User: The target is the bacterial ribosomal silencing factor RsfS: MNLLPEPDSISSIIEILQDKQAEDISIIDLSSESTITDFFVMATGNSDVHMRSVSGYVTDTLDKMGIPYRIEGETSPKWILIDAGDIIINIFSREGRGFYRLESIWASAKTTRLN
The starting binder is an antibody Fv: VH: EVQLVESGGGLVQPGGSLRLSCAASGFTISDEEMNWVRQAPGKGLEWVGEILGKVQGSTTHYAESVKGRFTISRDDSKNSLYLQMNSLKTEDTAVYYCARLNPERSESGTPSLHFDPWGQGTTVTVSS VL: DIVMTQTPLSLSVTPGQPASISCKSSQSVVLIDGITLLNWVLQKPGQSPQRLIYEVSNRFSGVPDRFSGSGSGTDFTLKISRVEAEDVGVYYCMQNYDGNTFGQGTKLEIK

Structure prediction before any mutation:
Amino acid sequence: MNLLPEPDSISSIIEILQDKQAEDISIIDLSSESTITDFFVMATGNSDVHMRSVSGYVTDTLDKMGIPYRIEGETSPKWILIDAGDIIINIFSREGRGFYRLESIWASAKTTRLN
Amino acid sequence: EVQLVESGGGLVQPGGSLRLSCAASGFTISDEEMNWVRQAPGKGLEWVGEILGKVQGSTTHYAESVKGRFTISRDDSKNSLYLQMNSLKTEDTAVYYCARLNPERSESGTPSLHFDPWGQGTTVTVSS
Amino acid sequence: DIVMTQTPLSLSVTPGQPASISCKSSQSVVLIDGITLLNWVLQKPGQSPQRLIYEVSNRFSGVPDRFSGSGSGTDFTLKISRVEAEDVGVYYCMQNYDGNTFGQGTKLEIK
């Protein structure tokens, strides 16, 4: 056991989100819930162009780490989802208040906010 | 017992201000998403606004009809929610309720958001 | 703001007969993981509103099974299979996706 996959992979994703100026970054720890993933990573872009740019940098980072993923809503102006298995990355528009509702829905889970 | 009690309603002239209070008991208000909902005489329920919990940054959101005139705040030491109403109009005449937006899960794990509890309401009358 | 439109705005029903209330949202109320943030609320005469149905079709504890909810997308329905005298009040659909907005309400009365 010479790898610590969860902290390292989340850290890399968080770093790229911060570097690309995504807003309202948070991590919802679902590892103790009966769900299909361990973590939701939440972020907000300030335009549809920014959202697509951020998603591209996230997928580039996943490629470098050798992590397979699926992308949904790539053309959506409100929500882009990157399903990396144990981590699902959600990039919302600023107008998409559903970002806060997702945190509300999972209020029993541990949430870490990065301002 | 989980309970909400509104107070501070009354008669006020157009252009005036009024502050409503909502005292919470049986739960910690700073952990919850709290809301104001109003009901004009003979009319339906109208959402006024919300304040999110402390872990969500205590962010506020308002219905367009009150944006810029109403402010929602919370005093954690008194476990109380407030609605500051400025530049009041006759159409703001209503019974004002506070309500907790409560997350809940079914046995199958289906999550939901619903208002529970509701307060009993306090009446605001805006009249010349 | 998301506009919720209810029809009819008033119902007068003979006890034991069914009732049906329609609710249409101006846009989708489905969260990114598939959860539909659509609820039904009942306000009985002289009382504060009370919870009835969450996430389209799920009854809250203590709600009789004669109440059922259905729908998808932007179109939702509340049905009461056999109306009873205690069912009198105003029924609201409500969304939690963007704000927490209500329909106009449907007043249910006994004939």
How does it sit on the target?

Reply: The prediction finds no reliable placement for it. All structures and outcomes here are computed, not measured. H: and L: mark the binder's heavy and light chains, each numbered sequentially, and target residues have no prefix.

User: What does H:S112R/L:I35L do?

Reply: These positions lie in CDR-H3 and CDR-L1, with no assignable contacts. Computed binding goes down, so the start remains the parent. The mutant has no clear pose either, leaving the cause unknown.

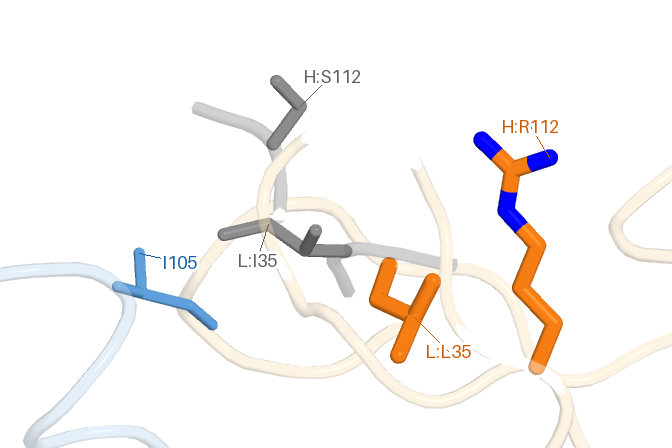
H:S112R/L:I35L is shown with I105, with old side chains gray, new ones orange and target residues blue. These views use one predicted model apiece and draw its polar contacts as dashes; only those that persist from model to model count as bonds in the text.

User: And L:L31F/L:N100M?

Reply: Neither residue, in CDR-L1 and CDR-L3 respectively, has a known partner. The pair comes out behind in the prediction and is dropped, with no dependable structure to explain why.

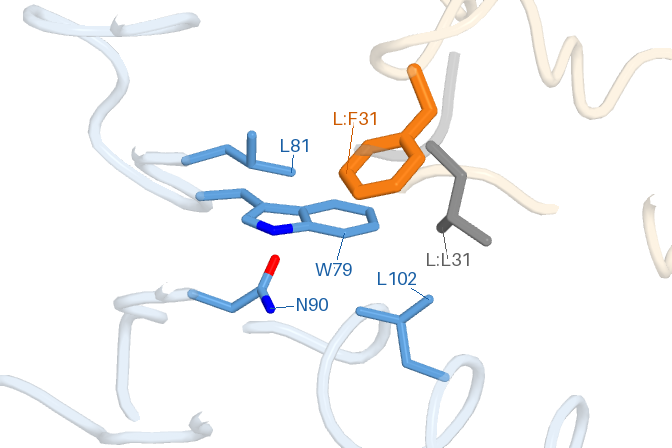
An overlay shows L:L31F with W79, L81, N90 and L102.

User: What about H:E33Q/H:P111L/L:I32V?

Reply: These span CDR-H1, CDR-H3 and CDR-L1, again without defined contacts. The combination is computed to be unfavorable, and the parent stays. The placement remains uncertain, and no single substitution can be blamed.

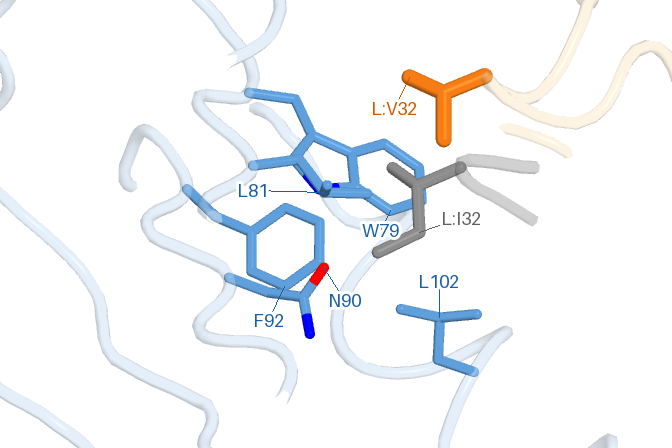
L:I32V is shown with W79, L81, F92 and L102.

User: How does H:L113M fare?

Reply: It exchanges a CDR-H3 leucine of unknown contacts for a more flexible hydrophobic residue. Computed binding is about unchanged, the pose is still unresolved, and leucine stays.

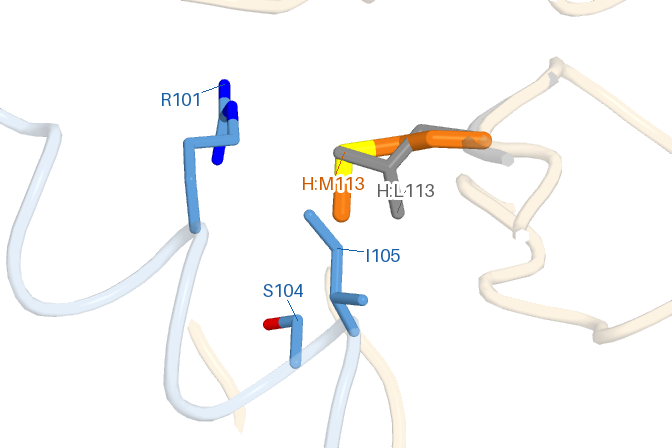
An overlay shows H:L113M with R101, S104 and I105.

User: What happens with H:P103I/H:G109D?

Reply: Both sit in CDR-H3, with no established partners. Computed binding goes up, and this becomes the parent. A credible pose appears, with H:I103 against the helical residues S104 and I105, and H:D109 grazing the target's E33. Hydrophobic packing by isoleucine is a plausible reason, though this mutant does not separate the two substitutions.

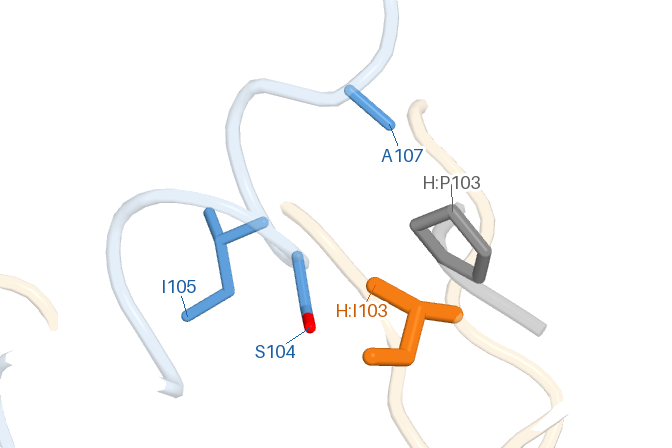
H:P103I is shown with S104, I105 and A107.

User: And L:Y97F/L:D98E/L:G99F?

Reply: In CDR-L3, L:Y97 rests on W79, L:D98 has no consistent partner, and L:G99 just reaches R101. The modelled interaction gets much weaker, so the parent stays. The mutant loses its defined pose. Phenylalanine may not fit where glycine sits, but any of the three could contribute.

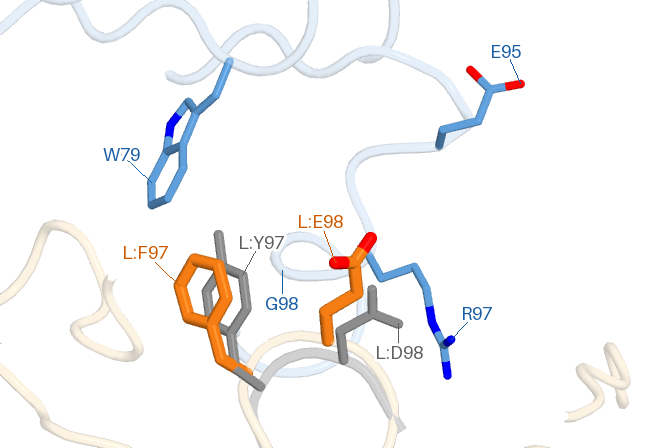
An overlay shows L:Y97F/L:D98E with W79, E95, R97 and G98.

User: What about L:Y97F alone?

Reply: This removes the hydroxyl from the ring touching W79. It comes out ahead in the prediction and is carried forward. L:F97 keeps that contact, while H:D109 now touches and hydrogen-bonds to S34. A less polar ring probably suits the tryptophan, and the preceding loss now points toward the other two substitutions.

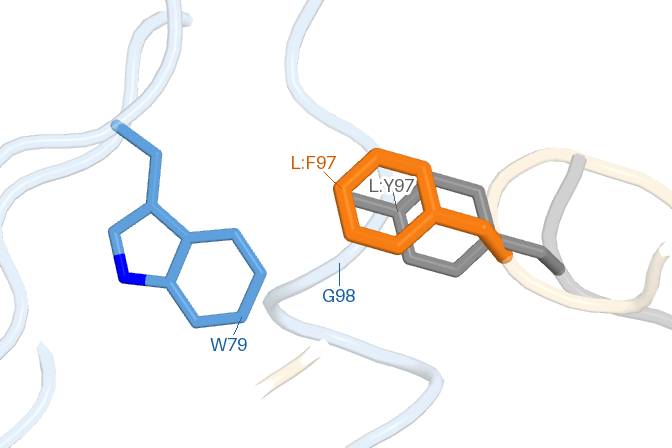
L:Y97F is shown with W79 and G98.

User: What does L:D33F do?

Reply: This CDR-L1 aspartate only brushes I36. Computed binding holds about level, so the substitution is not kept. The ring lies against I36, T37, F40, I88 and W106. Elsewhere, L:I35 meets W106 and H:Q56 hydrogen-bonds to the Y100 backbone, but H:K67 approaches the similarly charged R97. That repulsion might offset the packing, although the contacts do not settle it.

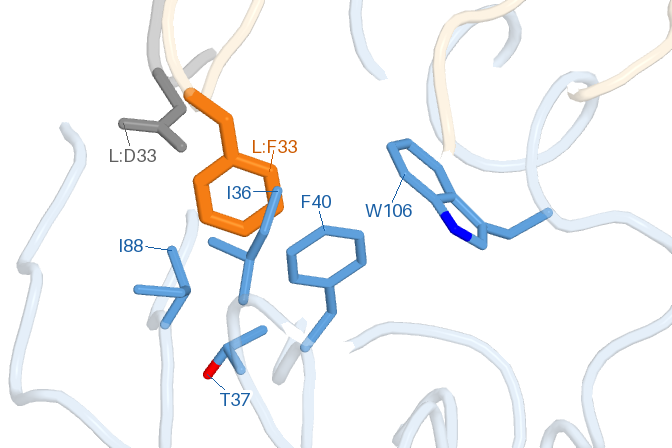
L:D33F is shown with I36, T37, F40, I88 and W106.

User: How about L:L31N/L:I32D/L:D98N?

Reply: L:L31 and L:I32 both contact W79 and L102, with L:I32 also reaching F40 and L81. In this parent, L:D98 skims Y100. The mutant is computed to be strongly unfavorable and is discarded. No reliable pose remains, plausibly because polar side chains pay to shed water against a hydrophobic patch, though L:D98N may also matter.

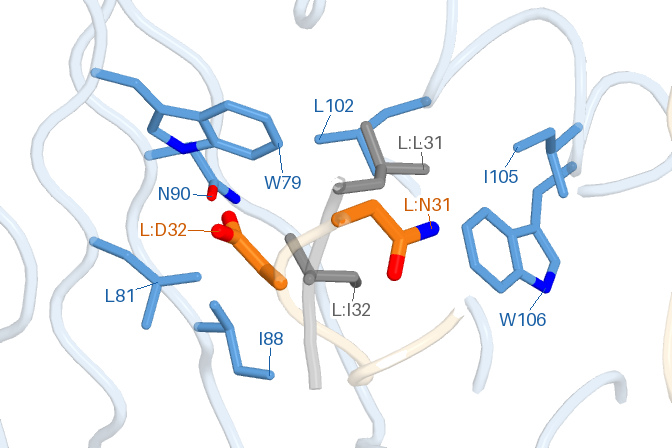
An overlay shows L:L31N/L:I32D with W79, L81, L102 and W106.

User: And L:D98Q?

Reply: The aspartate at the edge of Y100 becomes a longer, neutral amide. Computed binding goes down sharply, and the parent stands. The binder can no longer be placed with confidence. Such a faint contact hardly explains this, but the negative charge may be important.

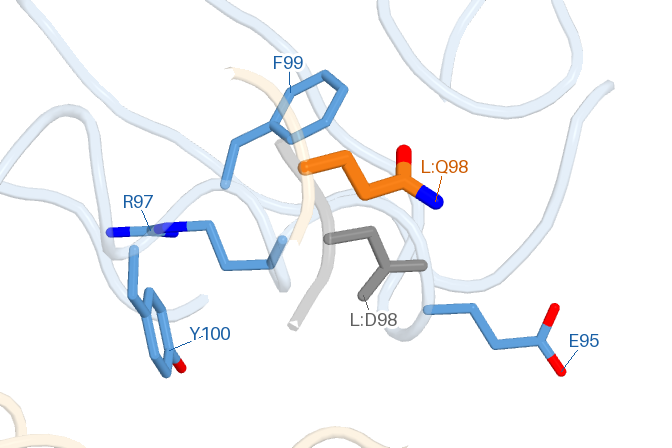
L:D98Q is shown with E95, R97, F99 and Y100.

User: What happens with L:G99Y/L:N100D?

Reply: L:G99 lightly touches R101, and L:N100 hydrogen-bonds to it. The pair comes out far behind in the prediction and is set aside. The pose becomes uncertain, even though aspartate could in principle attract arginine. Both mutants with a ring at L:99 lose their placement, suggesting crowding or a need for glycine's flexibility, but neither isolates that position.

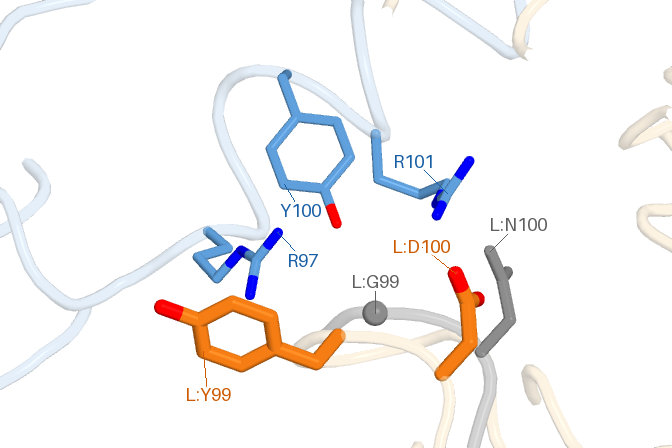
An overlay shows L:G99Y/L:N100D with R97, Y100 and R101.

User: How does H:E33D/L:L31T/L:F97Y fare?

Reply: H:E33 forms a salt bridge with R101, L:L31 leans on W79 and L102, and L:F97 contacts W79. The modelled interaction gets far weaker, leaving the parent in place. The salt bridge survives, but L:T31 only grazes L102 and L:Y97 meets G98 instead of W79. H:D109 loses S34, while L:D33 gains a hydrogen bond to W106. Lost packing around W79 is a likely cause.

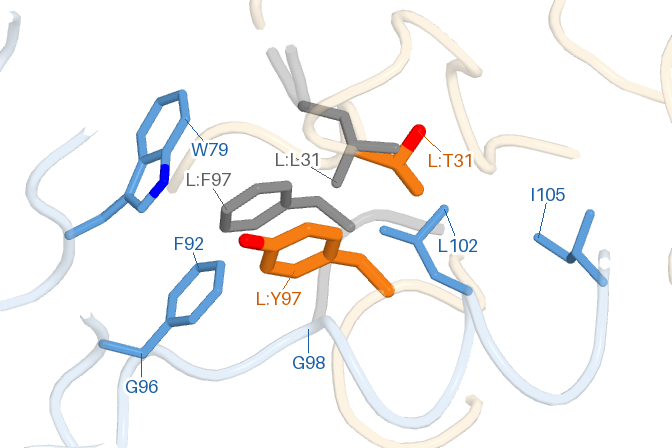
L:L31T/L:F97Y is shown with W79, G98 and L102.

User: What about H:R105K/L:D33F/L:D98E?

Reply: H:R105, in CDR-H3, forms a salt bridge with the target's E33, hydrogen-bonds to the I105 backbone and lies against I105 and W106. L:D33 and L:D98 make glancing contact with I36 and Y100, respectively. Computed binding goes up greatly, making this the parent.

The pose shifts, and H:K105 merely brushes I105 and S108. L:F33 covers I36, T37, F40, I88 and W106, while L:E98 lies along F99 and Y100 and hydrogen-bonds to the latter. H:L52 and H:Q56 gain G98, and H:H61 gains E95, whereas H:D109 leaves S34 and L:L37 leaves R101. Since L:D33F alone is about neutral, the gain seems to need one or both companions. Glutamate may reach farther while keeping the charge, and releasing the arginine's contacts may let the binder resettle.

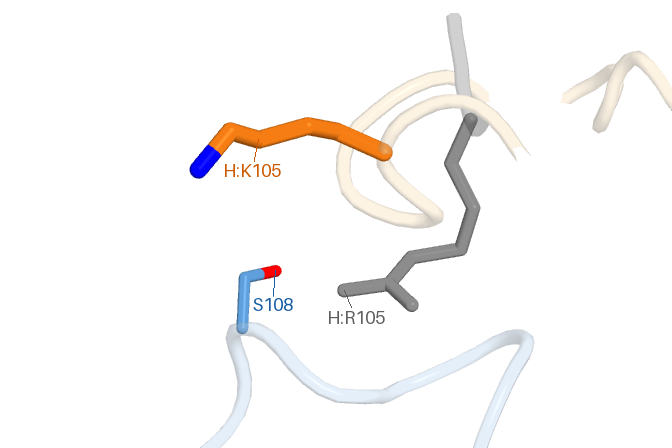
An overlay shows H:R105K with S108.

User: And H:I103P?

Reply: This restores proline where isoleucine presses against I105. It is computed to be highly unfavorable, so isoleucine stays. Proline scarcely reaches S104 and I105, and the H:L52, H:Q56 and H:H61 contacts just gained disappear. New ones form, from H:E33 and H:L113 to S104 and from H:P111 to W106, but apparently cannot compensate. Isoleucine probably supports the whole pose, through its packing or a less constrained backbone.

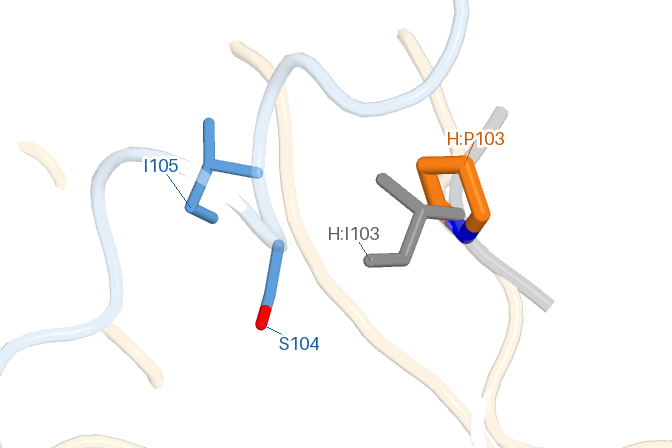
An overlay shows H:I103P with S104 and I105.

User: Which design leads overall?

Reply: The one carrying H:P103I/H:R105K/H:G109D and L:D33F/L:Y97F/L:D98E comes out far ahead of the start in the prediction, with a confidently modelled interface.
Its sequence is: VH: EVQLVESGGGLVQPGGSLRLSCAASGFTISDEEMNWVRQAPGKGLEWVGEILGKVQGSTTHYAESVKGRFTISRDDSKNSLYLQMNSLKTEDTAVYYCARLNIEKSESDTPSLHFDPWGQGTTVTVSS VL: DIVMTQTPLSLSVTPGQPASISCKSSQSVVLIFGITLLNWVLQKPGQSPQRLIYEVSNRFSGVPDRFSGSGSGTDFTLKISRVEAEDVGVYYCMQNFEGNTFGQGTKLEIK

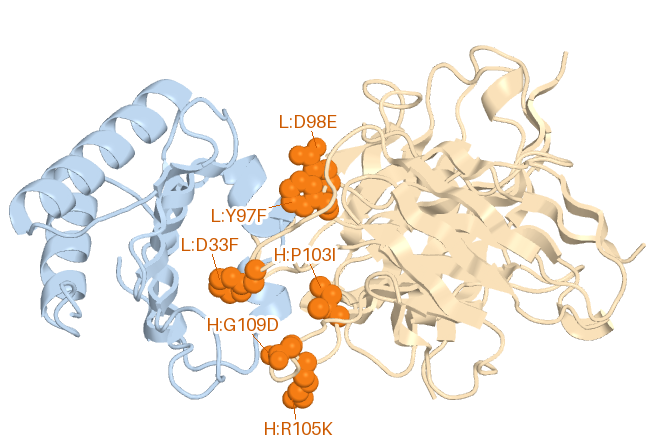
The whole complex shows the target in pale blue and the binder in pale orange, with side chains that differ from the start as orange spheres.

User: What does this target want from a binder?

Reply: The predictions favor hydrophobic side chains at L:31, L:32 and L:33 over the patch formed by F40, W79, L81, I88, L102 and W106. They prefer phenylalanine to tyrosine at L:97, beside W79, and isoleucine to proline at H:103, against I105. Single substitutions support both preferences.

R101 is the polar center of the modelled interface. It takes salt bridges from acidic H:E33 and H:E50 and hydrogen bonds from L:N100 and the L:N96 backbone, with H:L101 and H:L113 alongside. Nearby, an acidic residue appears favored at L:98, facing Y100.

The predictions argue against a neutral amide at L:98 and proline at H:103. Polar residues at L:31 or L:32 and bulky rings at L:99 also look best avoided, though that evidence comes only from combined substitutions.